# Mutational analysis of a minibinder against a DUF4468 domain-containing protein

The target is a DUF4468 domain-containing protein from Alphaproteobacteria.

Target sequence: MFIFSANAEDNKEYIVTGSDITETKTFELENKSKFSSFTVNGSWTDNFGNYGFNKCMGIINKNLKNVELYFMCEREDKNGFKIWSINKRKSGIQNSGVGSFEIVDATIPKKELFIGKKCTYAVKYLKETNFYKSKCKISEELSKVFEKMALVK

Starting minibinder sequence: MKYKVIVTDEDGNELITLTFDEDGEPEKESNGILIKYPDDLIVVRIIERDDFVTIDLDDLDDEDLEPVDVVADDDDVLVKVKFEGYYVYIYEI

Predicted complex (target, then binder):
């Protein structure tokens, strides 16, 4: 027997597309490792009709073997609702343009359905600008929250 | 624990294979397909189409898995996903 609960199953997608401008400050050490801080500002739209601004800040620690990345982003929609996410990882030197992030807080209705969610993204670069798409698998209940947010005037 | 990811076209031709474990974030790019394993997620990116699919191995349930009889003869197949004209197979090895 098969029982589905739309509220418990993550069978919907939350898709965000955006573009950001990155400003970076870097120390290059004698041993060729680099420590950078950066800020990001940009705009986004989602697959439910929401849109808004994105701001990030963080650090990158790069040596000859490893990249350590830590940054937080704040997305704010047209109505002032906010979503905070964090990306932290240690990886090799390879740069794929693919990553992941976790939702750590939000002011949206029913935020408990989103906090803790892991999402993925892919990015492409044109000079200091990046263009990205991110995807989160979400419940039908949460998708209805995003649908209602888009309708608010 | 080790995983193997194979992406094929609709005719079953292998386009890329990546073997990795949980300790790193390995990646490979071949035939316009990129595979990466960030943060316990497997991402398969189709570069030509500028799109990607994500598979979360921690979120799999036996009731959600469908048996498949393409490619995976007698191995421990965890996942088969069809995405934009490609098949993605994931094995635990």
């Amino acid at each position: 027997m098969f029982i589905f609960s739309a509220n418990a199953e993550d069978n919907k997608e939350y898709i965000v597309t955006g573009s950001d401008i990155t400003e970076t400050k870097t120390f290059e050490l004698e041993n060729k490792s680099k420590f950078s801080s950066f800020t990001v500002n940009g705009s986004w739209t989602d697959n439910f009709g929401n849109y808004g601004f994105n701001k990030c800040m963080g650090i990158i620690n790069k040596n000859l073997k490893n990249v350590e990345l830590y940054f937080m982003c704040e997305r704010e929609d047209k109505n002032g609702f906010k979503i905070w996410s964090i990306n932290k990882r240690k990886s090799g030197i390879q740069n794929s343009g693919v990553g992941s992030f976790e939702i750590v807080d939000a002011t949206i209705p029913k935020k408990e359905l989103f906090i803790g969610k892991k999402c993925t993204y892919a990015v492409k670069y044109l000079k200091e600008t990046n263009f990205y798409k991110s995807k989160c698998k979400i419940s039908e209940e949460l998708s209805k929250v995003f649908e209602k947010m888009a309708l608010v005037k | 624990m080790k995983y193997k990811v194979i992406v094929t076209d609709e005719d079953g031709n292998e386009l890329i294979t990546l073997t990795f474990d949980e300790d790193g974030e390995p990646e490979k790019e071949s035939n316009g397909i990129l595979i990466k394993y960030p943060d316990d997620l497997i991402v398969v990116r189709i570069i030509e189409r500028d799109d990607f699919v994500t598979i979360d191995l921690d979120d799999l349930d036996d009731e959600d898995l469908e048996p498949v009889d393409v490619v995976a003869d007698d191995d421990d197949v965890l996942v088969k996903v069809k995405f934009e004209g490609y098949y993605v197979y994931i094995y635990e090895i």

All structures and binding changes described here are computed predictions, not measurements.

## D39N, L41F and V43Y

Benchmarked against the starting sequence, the D39N/L41F/V43Y design ranks far lower for predicted binding. In the starting complex, binder Asp39 lies in a loop against target Lys118, while Leu41 and Val43, on binder strand 5, cover target Thr120 and, in the case of Val43, Val98. The mutant cannot be placed reliably on the target. Two aromatic rings may crowd this patch, but the loop also loses a charge, and the effects cannot be separated.

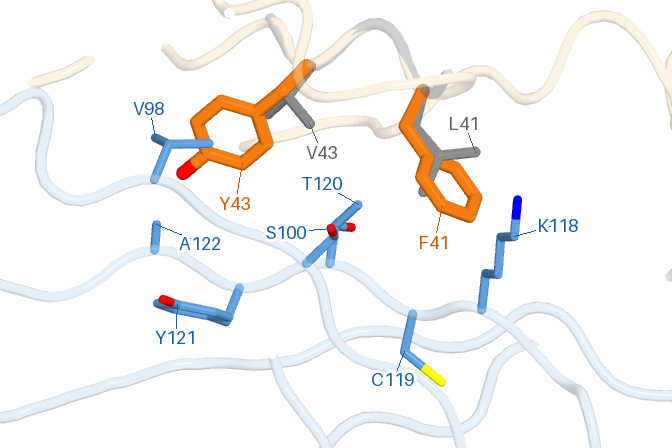
L41F and V43Y overlaid on the starting pose near target Val98, Lys118 and Thr120, with old side chains gray, new ones orange and target residues blue. Throughout, dashed lines are the polar contacts of just the one model drawn; the discussion ignores those that don't recur across predictions.

## P38V and D61T

Predicted affinity increases with P38V and D61T. On binder strand 4, Pro38 rests on target Gly99, whereas Val38 rests on Ser100, and the neighboring binder Asp39 gains a hydrogen bond to that serine. In a binder loop, Thr61 meets target Asn11, where Asp61 had no lasting partner. Valine suits a strand better than proline and may settle the adjoining loop, although either mutation could account for the gain. Both are kept, and this design becomes the parent sequence.

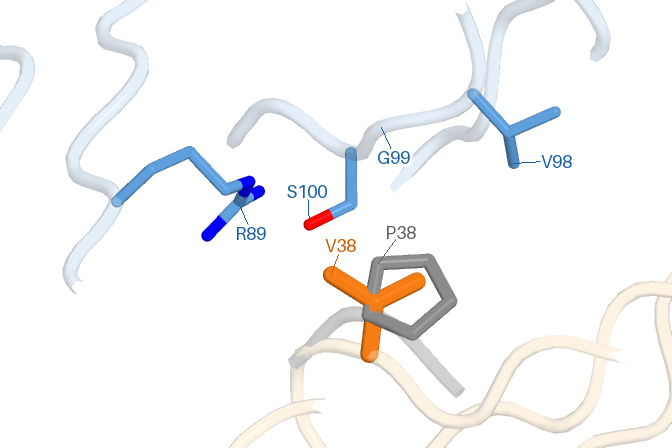
P38V beside target Arg89, Val98, Gly99 and Ser100.

## E29I and E63F

Versus the parent sequence, the E29I/E63F design is predicted to be the weaker binder. Binder position 29, on strand 3, makes no sustained contact as either residue, and Phe63, replacing a loop glutamate that was also out of contact, only grazes target Lys137. Two charged residues thus become hydrophobic with little to bury against, but the contacts offer no clear cause for the decline. Neither mutation is kept.

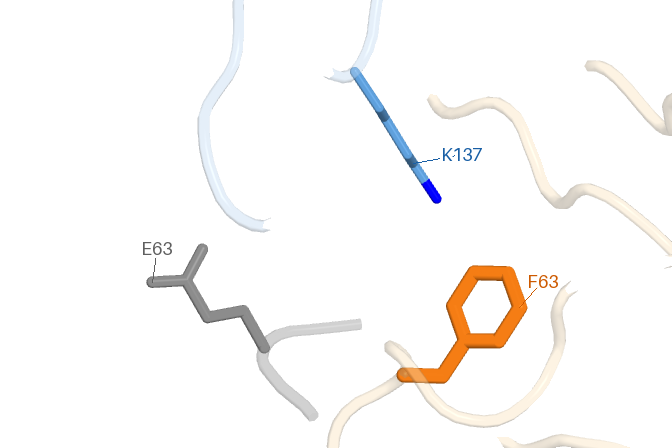
E63F near target Lys137, with the parent binder overlaid on the new pose.

## L41F and E63F

L41F with E63F brings a large decrease in predicted binding. In the parent sequence, binder Leu41 only brushes target Ser100, Lys118 and Thr120, and Glu63 has no stable partner. A larger residue at 41 might fill that loose space, yet no dependable complex emerges, so the fit of the rings cannot be assessed. The parent sequence is retained.

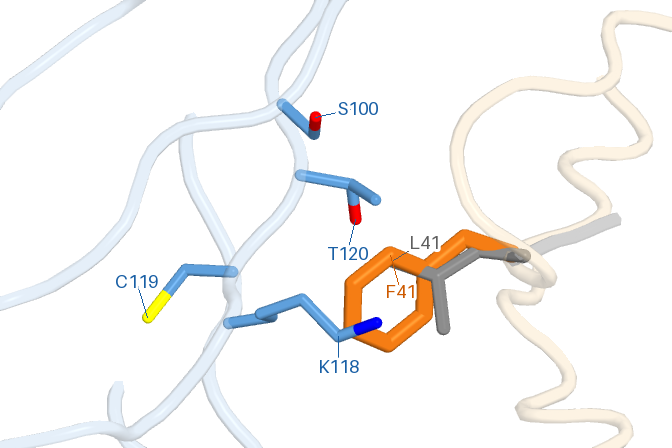
L41F overlaid on the parent pose beside target Ser100, Lys118, Cys119 and Thr120.

## E29I, L41F and E63F

Carrying E29I, L41F and E63F, the minibinder is predicted to bind far more weakly than the parent sequence, and is set aside. It again lacks a well-defined binding mode, so isoleucine at the non-contacting position 29 does not rescue the previous design. Because E29I/E63F alone still docks, the further loss points to Phe41 being poorly accommodated over target Thr120 in this background.

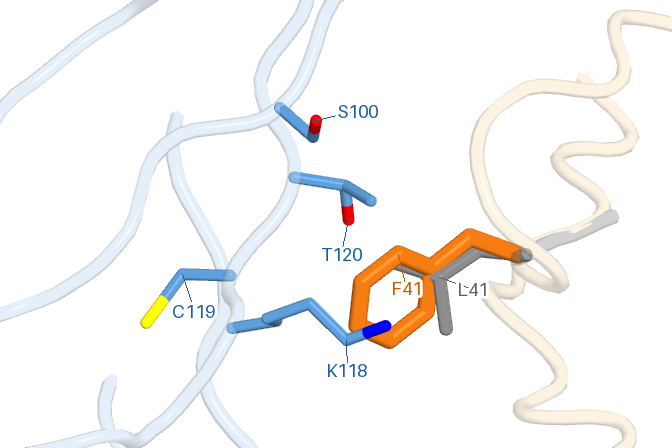
L41F from the triple mutant, overlaid on the parent pose near target Ser100, Lys118 and Thr120.

## E27A, D39F and T61H

The E27A/D39F/T61H design ranks far below the parent sequence for predicted binding and is rejected. Binder Glu27, on strand 3, lies against target Gln94 and hydrogen bonds to Ser96; Asp39 hydrogen bonds to target Ser100 and, through the backbone, to Lys118; Thr61 touches target Asn11. Alanine and phenylalanine cannot form side-chain hydrogen bonds, which plausibly contributes to the absence of a reliable pose, though the bulkier His61 may share responsibility.

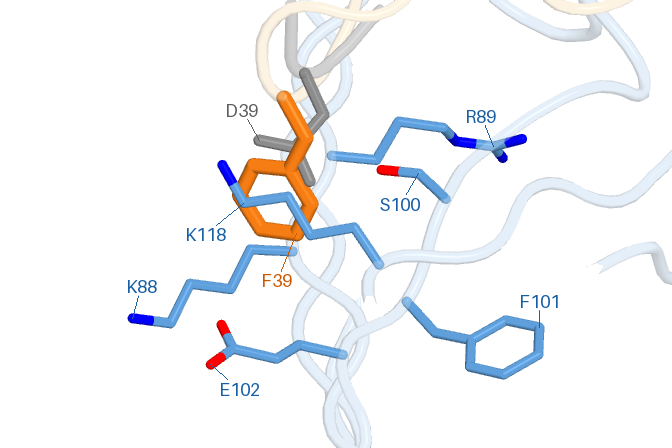
D39F near target Arg89, Ser100, Glu102 and Lys118.

## E25G, D51E and P67F

Modelled affinity falls sharply after E25G, D51E and P67F, leaving the parent sequence in place. Binder loop residue Glu25 forms a salt bridge with target Arg89 and lies against Ser91, and glycine does neither. On strand 6, Asp51 pairs with target Lys133 and Lys135, whereas the longer Glu51 keeps only Lys133. Loop position 67 stays out of contact.

Binder Lys36 also loses its hydrogen bond to target Ser96, and binder Arg45 moves from the Ser96 backbone toward Gly97 and Val98. Weaker charge pairing at separate parts of the site is a likely cause of the decline.

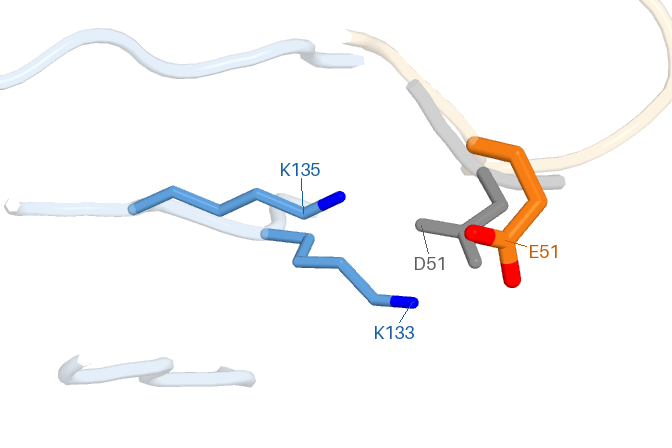
D51E beside target Lys133 and Lys135.

## K36R, D39Y and D51I

Relative to the parent sequence, the K36R/D39Y/D51I design is expected to be a much weaker binder, and it is discarded. Binder Lys36, on strand 4, lies along target Val98 and hydrogen bonds to its backbone and to Ser96. Arginine keeps the charge but changes the shape, tyrosine replaces the compact Ser100 partner at 39, and isoleucine at 51 cannot pair with target Lys133 or Lys135. With no trustworthy pose, any of these could be responsible.

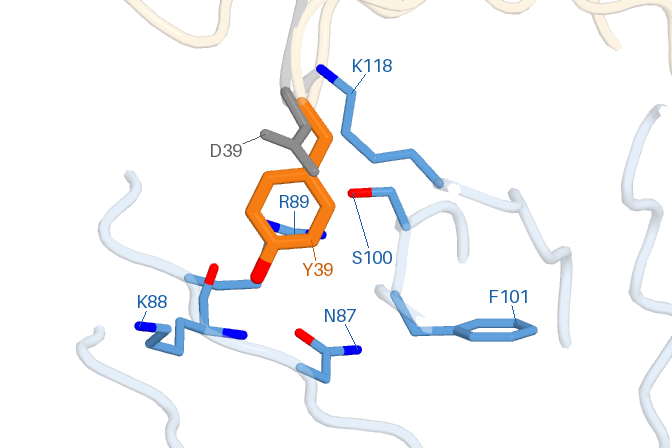
D39Y overlaid on the parent pose near target Arg89, Ser100 and Lys118.

## E25Q and D59P

The predicted change for E25Q with D59P is a decrease in binding. Binder Gln25 makes only glancing contact with target Arg89, where glutamate formed a salt bridge. Pro59 removes a loop charge close to the like-charged target Asp10, but makes no contact itself. The binder shifts, its Glu27 leaving target Gln94 and its Lys36 releasing Ser96. The lost salt bridge, or the constraint of proline, may outweigh any relief of repulsion. Neither mutation is adopted.

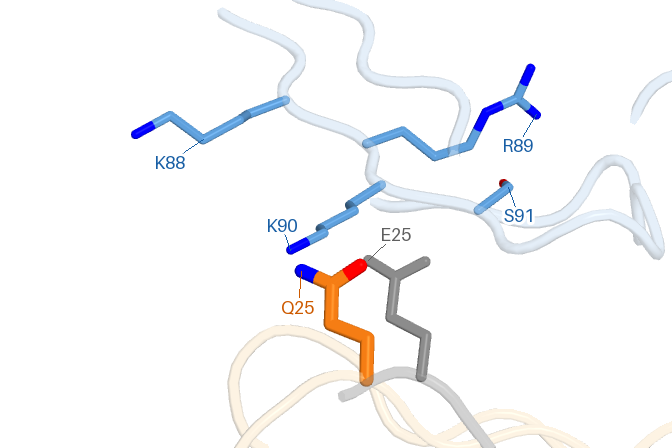
E25Q beside target Lys88, Arg89, Lys90 and Ser91.

## D51N and D59F

With D51N and D59F, the minibinder is predicted to be far weaker than the parent sequence, which stands. Asparagine nearly preserves the shape of binder Asp51 but lacks the charge that pairs with target Lys133 and Lys135, while Phe59 replaces the acid near target Asp10. No pose is convincing. Glutamate, isoleucine and asparagine at 51 all accompany large predicted losses, suggesting that both length and charge matter, although none is tested alone.

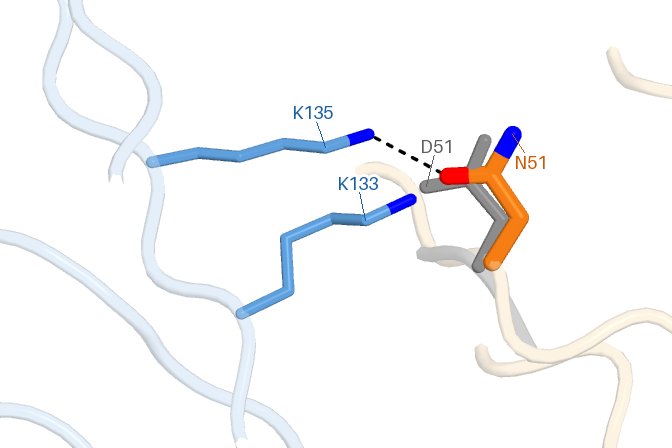
D51N beside target Lys133 and Lys135.

## L41F, R45Y and E63F

Benchmarked against the parent sequence, the L41F/R45Y/E63F design ranks higher for predicted binding. On binder strand 5, Arg45 touches target Ala122 and hydrogen bonds to the backbone of Ser96 and Val123; Tyr45 gives up those bonds and lies across Val98 and Ala122. Phe41 now packs against target Ser100, Lys118 and Thr120, which leucine only brushed, while Phe63 merely skims Lys137. Binder Val38 gains contact with target Gly99. The gain comes despite binder Glu27 leaving Gln94, Lys36 releasing Ser96, and Thr54 losing its backbone hydrogen bond to Lys137.

This design differs from the poorly ranked L41F/E63F only by R45Y, so tyrosine makes the difference in this background. Its ring probably suits the nonpolar Val98 and Ala122 better than arginine, and may seat the strand so that Phe41 fits. All three mutations pass into the new parent sequence.

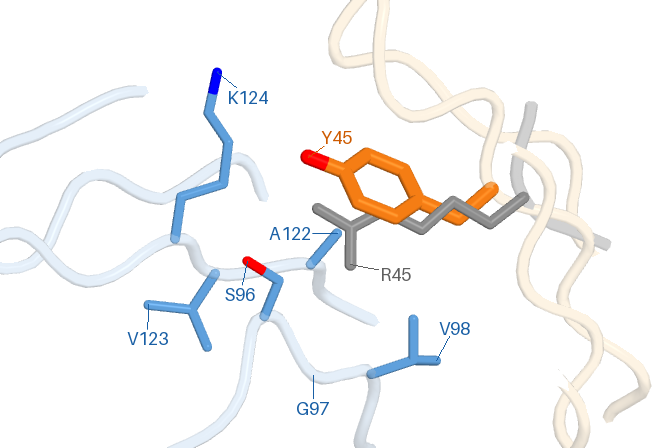
R45Y near target Ser96, Val98, Ala122 and Val123.

## E25Q and F41T

Computed affinity decreases following E25Q and F41T. Binder Glu25, which in this parent sequence simply rests on target Arg89, becomes a glutamine that grazes Lys90. Thr41 keeps none of the ring's contacts with target Ser100, Lys118 and Thr120. The pose shifts: binder Glu27 and Leu34 meet target Ile93 and binder Glu29 bonds to Ser96, while Val38 leaves Gly99 and Thr54 loses its hydrogen bond to Thr120. Threonine seems too small for this patch, but E25Q recurs in a design predicted to be weaker and may contribute. Both mutations are dropped.

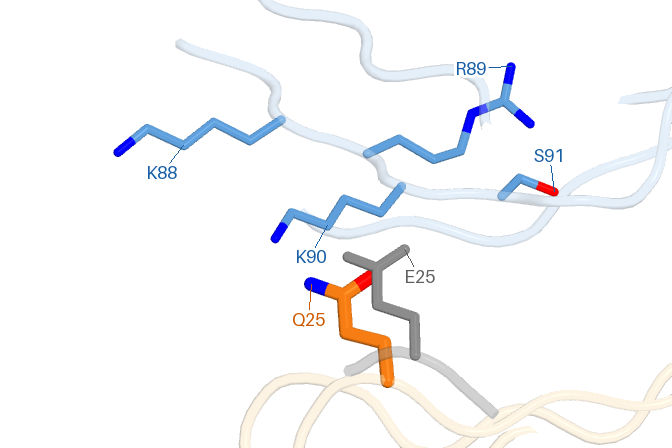
E25Q near target Arg89, Lys90 and Ser91.

## Y3K, L34I and E66D

The Y3K/L34I/E66D design is predicted to bind about as well as the parent sequence, which is retained. Binder positions 3, on strand 1, and 66, in a loop, have no lasting target contact before or after. On strand 4, Leu34 touches target Val98 and Ile34 touches Ser96 instead, apparently an even exchange between side chains of equal size.

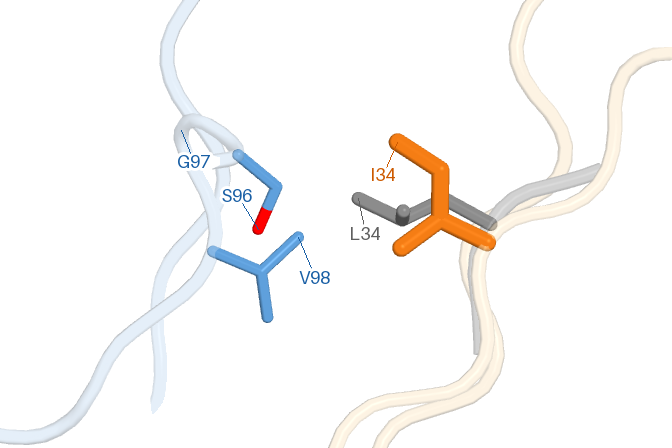
L34I beside target Ser96, Gly97 and Val98.

## Y3K, E29I and V43I

Y3K, E29I and V43I together leave predicted binding essentially unchanged and are not carried forward. Binder Lys3 remains out of contact, while Ile29, unlike glutamate, reaches target Ile93. Ile43 keeps valine's contacts with target Val98 and Thr120 and extends to Gly99, but binder Lys36 loses its hydrogen bond to the Val98 backbone. The added packing and the lost bond may offset each other.

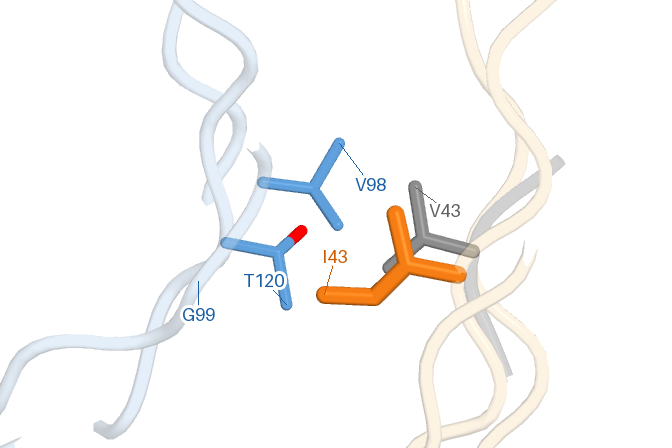
V43I beside target Val98, Gly99 and Thr120.

## D76N and E92K

Carrying D76N and E92K, the minibinder is expected to bind much like the parent sequence, which stays unchanged. Neither binder loop position 76 nor strand 8 position 92 engages the target in either form, which probably explains why removing or reversing their charges matters so little.

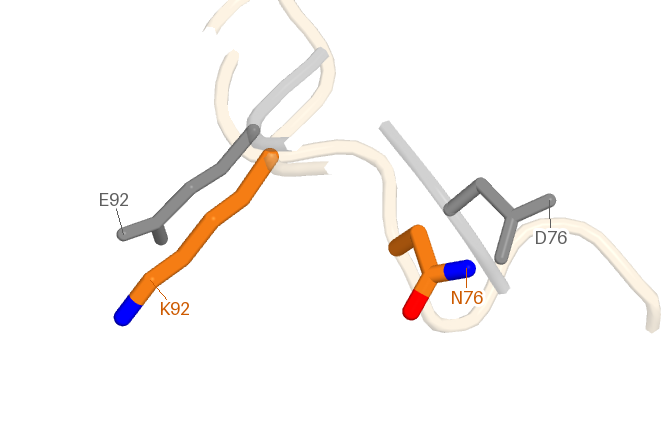
D76N and E92K, with no target residue close enough to be drawn.

## E29I and L34I

The E29I/L34I design ranks about level with the parent sequence for predicted binding and does not replace it. Binder Ile29 lightly touches target Ser96, where glutamate had no steady partner, and Ile34 adds Ser96 to leucine's contact with Val98. Extra hydrophobic contact with a small polar residue seems to offer little.

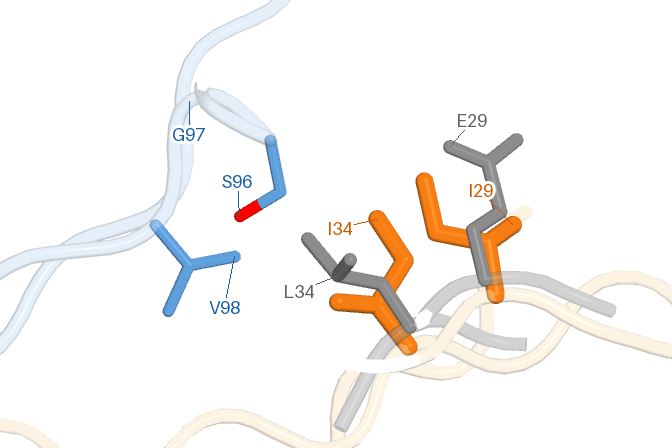
L34I and E29I near target Ser96, Gly97 and Val98.

## L65K, L78I and E84K

Predicted affinity is maintained with L65K, L78I and E84K, and the parent sequence is kept. Binder loop positions 65 and 84 and strand 7 position 78 make no sustained target contact before or after mutation, consistent with the neutral result.

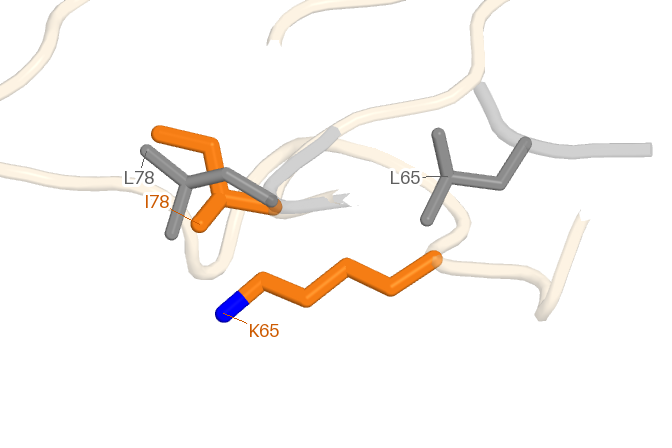
L65K and L78I, with the parent binder overlaid on the new pose and no target residue near enough to be drawn.

## The resulting design and the target's preferences

The best design carries P38V, L41F, R45Y, D61T and E63F. Its interface is modelled with confidence, and its predicted binding is far better than that of the starting sequence.

Final sequence: MKYKVIVTDEDGNELITLTFDEDGEPEKESNGILIKYVDDFIVVYIIERDDFVTIDLDDLTDFDLEPVDVVADDDDVLVKVKFEGYYVYIYEI

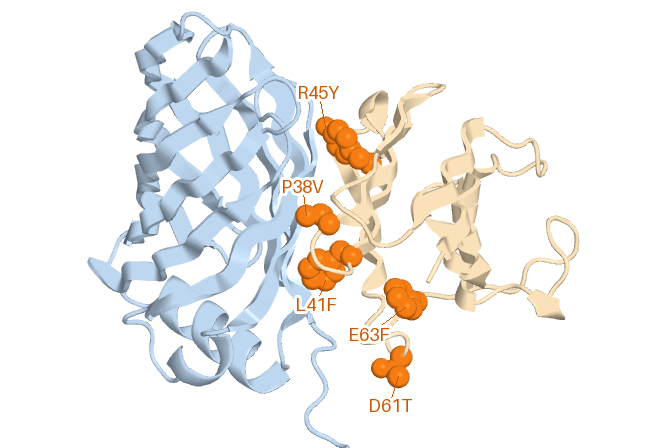
The whole final complex, with the target pale blue, the binder pale orange and side chains that differ from the start as orange spheres.

The predictions favor hydrophobic and aromatic cover over target Val98, Gly99, Thr120 and Ala122. Binder Tyr45 has the clearest support, and Phe41 appears in a favorable design only alongside it. Leucine or isoleucine serves at 34, valine or isoleucine at 43, and valine at 38. Phe52, never varied, spans target Thr120 to Ala122 and Lys133 to Lys135, and both it and binder Asp50 form backbone hydrogen bonds with the latter strand.

Around this core, the predictions favor acids facing the target's basic residues: binder Asp51 at Lys133 and Lys135, the untested Asp50 at Lys124, and Glu25 near Arg89. The best design also keeps hydrogen bonds from binder Asp39 to target Ser100, Thr54 to Thr120, and Lys36 to the Val98 backbone.

The predictions argue against replacing Asp51, Asp39 or Glu25, shrinking Phe41 to threonine, and enlarging position 41 while Arg45 remains, although most of this evidence comes from combined mutations. Changes at positions away from the target bring no predicted gain.